A nanobody against a gliding motility regulatory protein from Oxalobacteraceae

Target sequence: MHTADVCTTQKAAEILGISVTSVQQLVEAGVIEAWKTKGGHRRIPLAAVEAYKGNPGQPGQDQRAARASRPAPSGRPPSILVIEDNPIERALYEKQIGSWDLQAGLRFCENGYQALMEIARDQPDILLADIIMEGIDGYEVIRTILADPLLADMHIAMLSSLTQEELEERGGVPPGVVFFAKPVNYDELRGYLRACCAGHARRNSLAA

Starting nanobody, numbered sequentially along the chain: EVQLVESGGGLVQAGGSLRLSCVASGINANLNFMAWYRQPPGNERDWVATIAGHLTGYADSVKGRFTVSRDNAKNTLYLQMNSLEPEDTATYYCWDVPNKIWGQGTLVTVSS

Computed backbone of the complex, before any changes:
Amino acid sequence: MHTADVCTTQKAAEILGISVTSVQQLVEAGVIEAWKTKGGHRRIPLAAVEAYKGNPGQPGQDQRAARASRPAPSGRPPSILVIEDNPIERALYEKQIGSWDLQAGLRFCENGYQALMEIARDQPDILLADIIMEGIDGYEVIRTILADPLLADMHIAMLSSLTQEELEERGGVPPGVVFFAKPVNYDELRGYLRACCAGHARRNSLAA
Amino acid sequence: EVQLVESGGGLVQAGGSLRLSCVASGINANLNFMAWYRQPPGNERDWVATIAGHLTGYADSVKGRFTVSRDNAKNTLYLQMNSLEPEDTATYYCWDVPNKIWGQGTLVTVSS
């Protein structure tokens, strides 16, 4: 009877140093394995908790492949760059987006300085940017990209916990930029990313 | 076609300063999104600094010592390098991000 080393959501939260709500989100997304008892309480294997603790933002082997840095893409497969400083949110994006079979490269930046480095090294086809970041203003990064005609084909989405009304008070969503309120509606994000990737594939096949 | 020409490199003692220039020319040359890289002898090119619109970003190893700027009227990108250290020895390149064009490089040697 040694296969039942499990814990509650509350104990997992204590071990990980995060909120119970965050553990529940990770479990619901499949980042951390769990099941429910007859009484409706979740049970989480201690091994799954310890595996996540050792690699926050990289839950298991699946996340590593999706997070791999892309050198200079040839322009054939689309590349997606996500700017997100919260490691739990990065893990959620990687799991969800990775499951959609977009055949796209997926990279993450933890802050605006990394974003400037990654964009300068290898510009993405699709940028998903949290606009509230330490150090570098996400609005200014987006406006800089939009002002350059050579970057006009980049698809840009803003992600924020601000309401649309609050965003309008700060200057609004620039023309040609899509907005996703947090918590992100993953069905809408999937539709957006599929459309971007399909358009990229069509342009590559029709390039004349 | 865009061309980038770096200048201002040379030999300097540790603790000294240099200012590098990168002059952009050609149709569609602009300096809105530019970067500086450096290649130490026998090594890969490393990111140094980026300027994008009014935003700047720096590698940790140069933060506080190096400043990137530009003069759009002269189509010139600058890298001001202060408090130079021997590990700053490298060939320095400017990089035009949207056009994907490298300059030819300028050698900086910092003696101990």

All structures and effects on binding described here are computed estimates, not measurements.

1. L55F+G57A pushes predicted binding sharply downward, leaving no reliable pose. In the parent sequence, L55 rests against target I136, E140 and V141, while G57 grazes target Y113 and L116. Both mutations add bulk, so crowding is plausible, but this round cannot separate them.

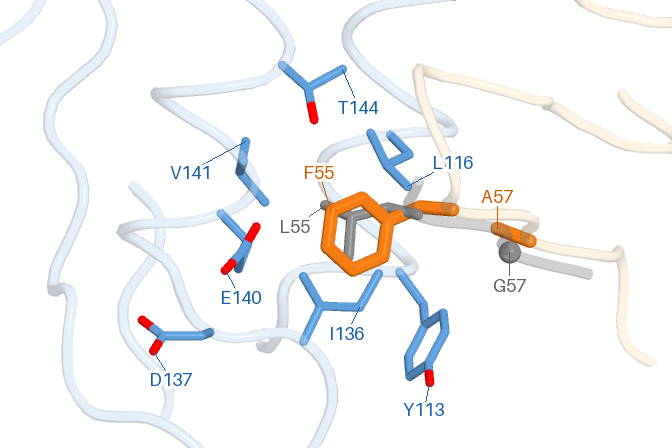
L55F+G57A near target Y113, L116, I136, E140 and V141, with old side chains gray, new ones orange and target residues blue. In every panel, a dashed line is a polar contact in that particular model; the text counts only contacts that most of the models share.

2. Predicted binding by the T56A+G57A variant surpasses that of the parent sequence, and both mutations are kept. The pose shifts, and A56 gives up a faint contact with target I136. A57 now sits against target Y113 and L116, where its methyl group probably fills a hydrophobic gap. That alanine is tolerated here casts suspicion on F55 in round 1.

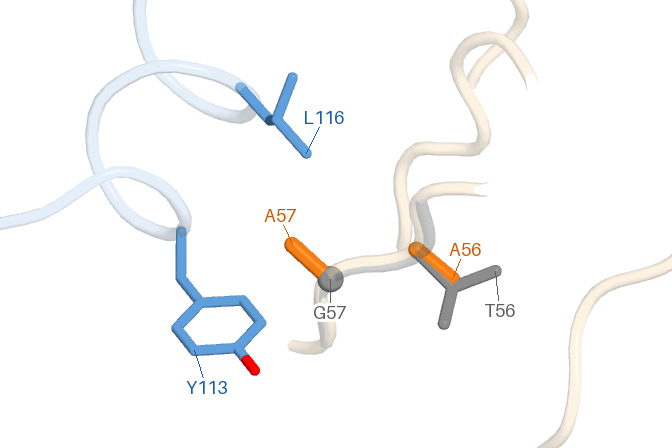
T56A+G57A beside target Y113 and L116, with the old binder overlaid on the new pose.

3. For the A56I+N99R variant, predicted affinity rises, making it the new parent sequence. In a shifted pose, I56 brushes target I136 as well as Y113 and L116. R99 lies against target L150, which N99 only grazed. Longer side chains may simply reach more nonpolar surface, though neither mutation can be credited alone.

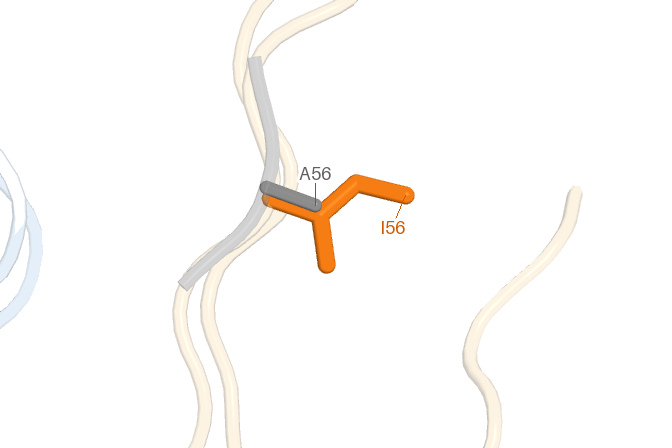
A56I, with no target residue close enough to be drawn.

4. If G53Q+P98R is introduced, binding is expected to weaken greatly, and no dependable pose emerges. In the parent sequence, G53 skims target T144, and P98 nestles against the target loop bearing D148, L150 and L151. Glutamine may crowd a tight turn, while arginine replaces a compact ring with a flexible, charged chain.

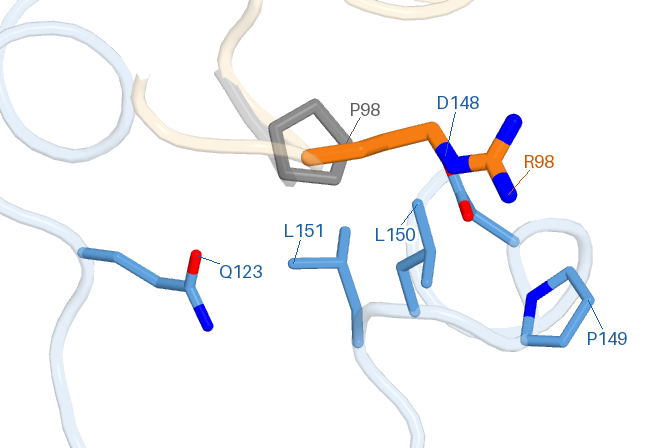
P98R near target D148, L150 and L151, with the variant overlaid on the earlier pose.

5. M34A+H54V+R99N pushes predicted binding downward. Binder position 34 has no steady target contact before or after, V54 still meets target E140, and N99 still meets target L150. The pose shifts, however, and binder V97 loses target I119. Contacts at the mutated positions do not explain the decline.

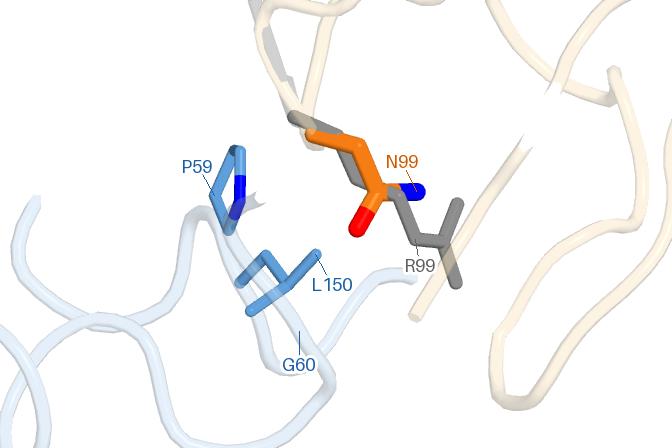
R99N with target P59, G60 and L150, the old binder overlaid on the new pose.

6. Modelled binding by the P98R+R99T variant trails that of the parent sequence. The pose shifts, and R98 forms a salt bridge with target D148 but loses L151, while T99 only skims target L150. The charge pair apparently fails to repay the lost hydrophobic contact.

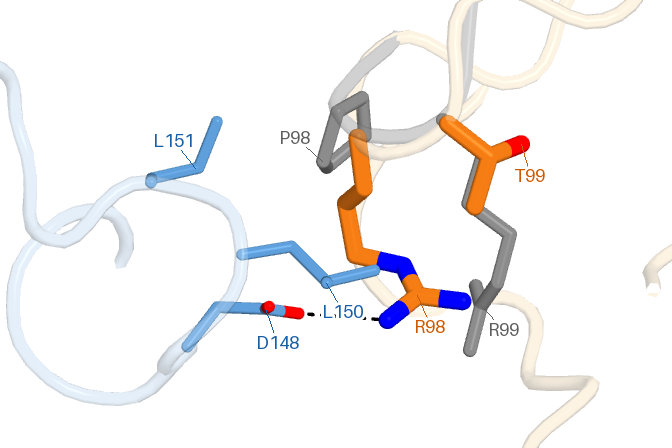
P98R+R99T beside target D148, L150 and L151, with the old binder overlaid on the new pose.

7. For the L55F+A57L variant, predicted affinity falls steeply, with no trustworthy pose. Both mutations enlarge residues already seated on the target: L55 against I136, E140 and V141, and A57 against Y113 and L116. Either site may lack the room.

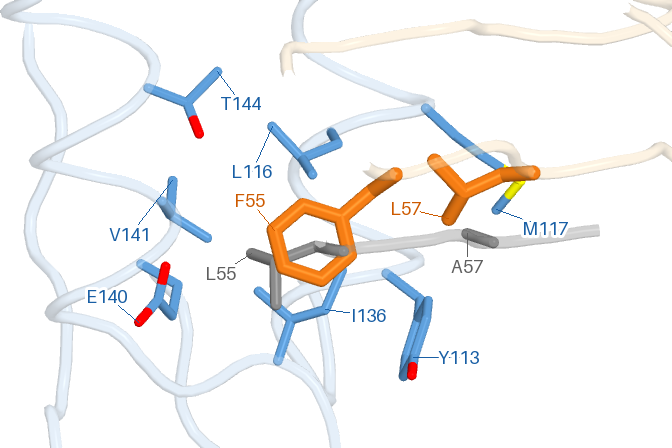
L55F+A57L near target Y113, L116, I136, E140 and V141.

8. If H54R+L55H is introduced, binding is predicted to weaken. Despite its complementary charge, R54 loses the contact H54 had with target E140. H55 hydrogen-bonds to E140 and keeps target I136 but loses V141, while the shifted pose brings binder A52 against target T144. The polar bond seems a poor trade for leucine's nonpolar fit, although R54 may share the blame.

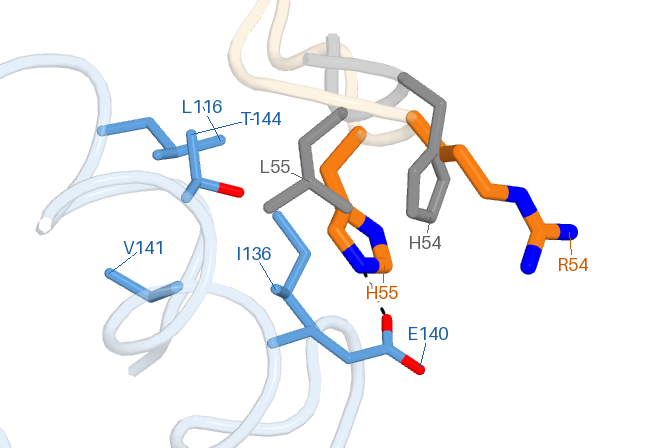
H54R+L55H with target L116, I136, E140, V141 and T144.

9. F33I+A52L+H54P pushes predicted binding upward, and all three mutations enter the parent sequence. Where A52 only brushed target L116 and T144, L52 presses against both and against V141, plausibly filling a hydrophobic hollow. I33 exchanges target I119 and L151 for T144, and P54 retains target E140. As the pose shifts, binder V97 gains contact and a backbone hydrogen bond with target Q123. The individual contributions remain unresolved.

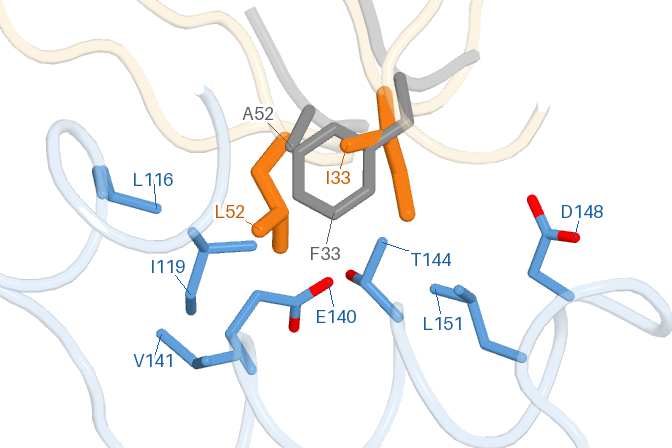
F33I+A52L among target L116, I119, V141, T144 and L151.

10. Predicted binding by the T50I+P98M variant falls far short of that of the parent sequence, and the pose is uncertain. T50 touches target L116 and A120 and hydrogen-bonds to the L116 backbone, which an isoleucine side chain cannot do. Methionine removes the rigid ring facing target D148, L150 and L151. Either loss could matter.

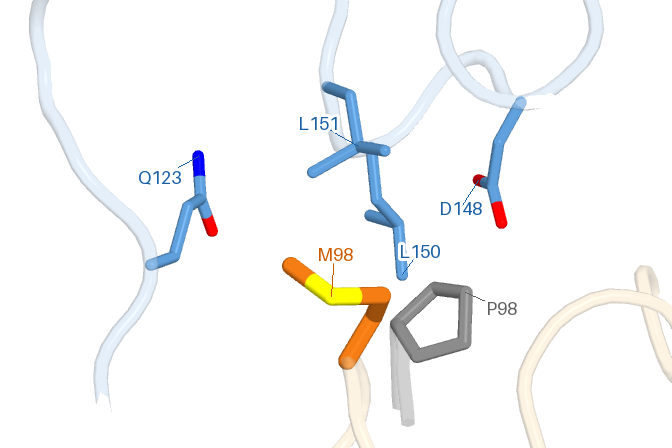
P98M near target Q123, D148, L150 and L151.

11. For the N30D+L55F variant, computed affinity drops sharply. N30 has no steady target contact, but D30 brings a negative charge close to target D148, suggesting repulsion. F55 keeps leucine's partners and adds target D137, yet binder V97 loses its contact and hydrogen bond with target Q123.

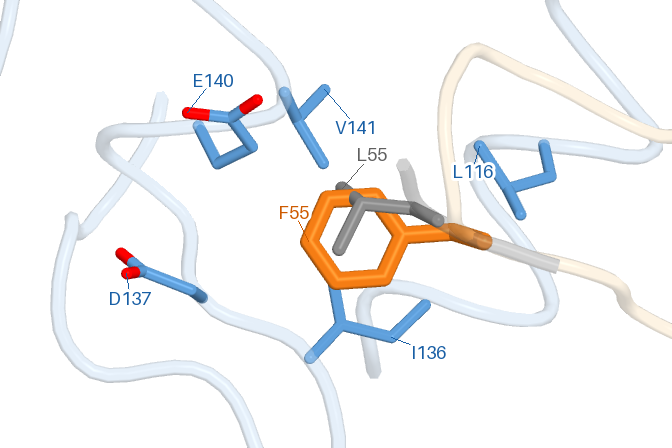
L55F with target L116, I136, D137, E140 and V141.

12. If L52T+P98I is introduced, binding is expected to weaken markedly, with no reliable pose. Threonine is shorter and more polar than L52 and probably covers target L116, V141 and T144 less well. Isoleucine keeps position 98 nonpolar but lacks proline's backbone constraint.

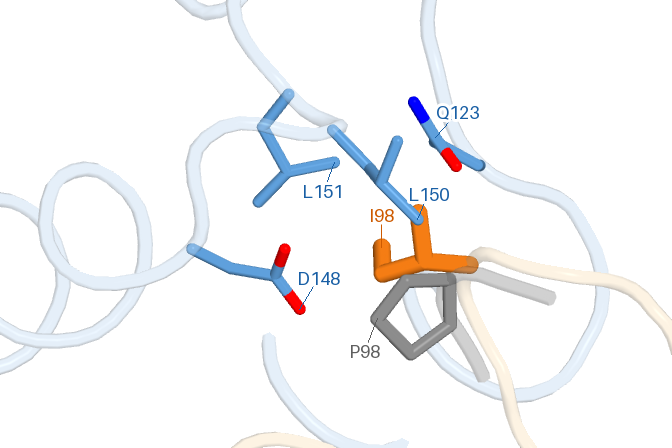
P98I near target Q123, D148, L150 and L151.

13. G53P+I56W pushes predicted binding far downward, and the binder finds no convincing placement. In the parent sequence, G53 grazes target T144, and I56 grazes target Y113, L116 and I136. Such light contact need not mean spare room: proline may distort the turn, and tryptophan may be too large.

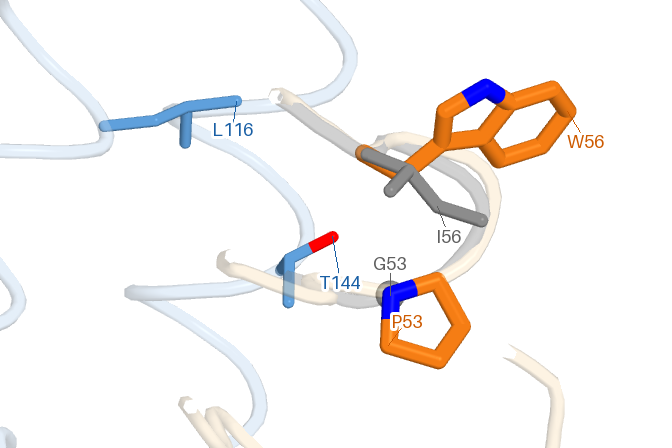
G53P+I56W near target L116 and T144, with the variant overlaid on the earlier pose.

14. Predicted binding by the L55I+K100Y variant lags far behind that of the parent sequence. I55 keeps target I136, E140 and V141. Whereas K100 only brushed target Q123, Y100 lies against it and target R70, hydrogen-bonding to target D122 and the Q123 backbone. The pose shifts, and binder V97 loses its hold on Q123. That loss may contribute, but the contacts scarcely explain so large a decline.

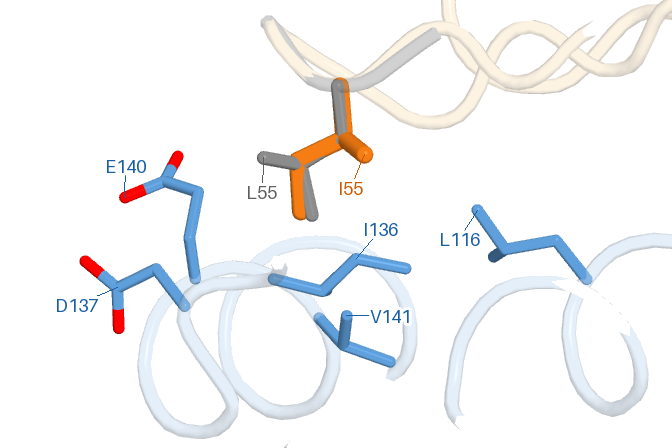
L55I beside target I136, E140 and V141, with the old binder overlaid on the new pose.

15. For the I33N+L52N+P98A variant, predicted affinity falls heavily, leaving no credible pose. Polar amides replace the hydrophobic side chains facing target L116, V141 and T144, and alanine offers less surface than proline to target L150 and L151. Lost nonpolar packing is the likely common cause.

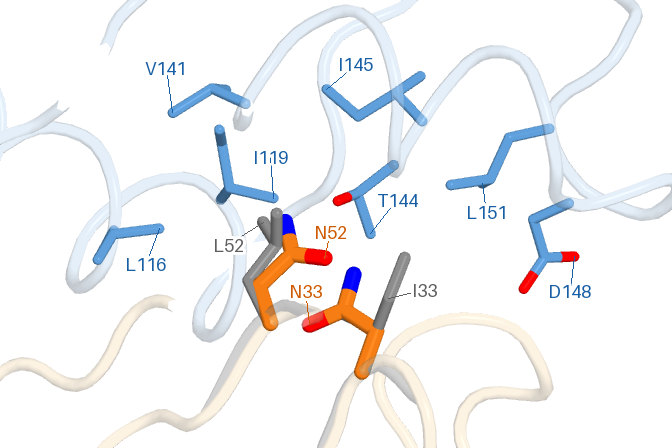
I33N+L52N near target L116, V141 and T144, with the variant overlaid on the earlier pose.

The best design is that of round 9, carrying F33I+A52L+H54P+T56I+G57A+N99R. It is predicted to bind far better than the starting nanobody, with a confidently modelled interface.

Final sequence: EVQLVESGGGLVQAGGSLRLSCVASGINANLNIMAWYRQPPGNERDWVATILGPLIAYADSVKGRFTVSRDNAKNTLYLQMNSLEPEDTATYYCWDVPRKIWGQGTLVTVSS

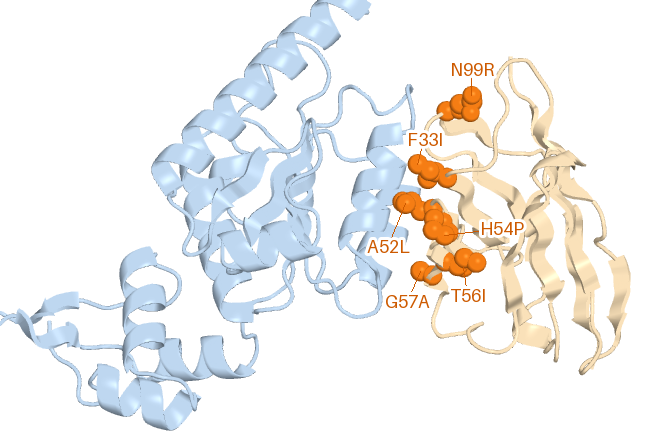
The final complex, with the target pale blue, the binder pale orange and side chains that differ from the start as orange spheres.

The predictions favor closely fitting, largely nonpolar side chains against this target's helices and neighboring loops. Binder A57 suits target Y113 and L116, I33 and L52 cover target T144, and L52 also reaches L116 and V141. Leucine is preferred at binder position 55, against target I136, E140 and V141, with P54 alongside. The target's D148–L151 loop favors P98, with R99 against L150. Binder W47 meets target M117, and V97 meets target I119, A120 and Q123. Hydrogen bonds anchor binder T50, W95 and Y37 to the target backbone at L116, A120 and R121, respectively, and the V97 backbone to Q123.

The predictions disfavor replacing G53, L55 or P98, large residues at binder position 57, polar ones at 52, and negative charge near target D148, although each was tested only alongside other mutations. New salt bridges and hydrogen bonds do not appear to compensate for disturbing the existing fit.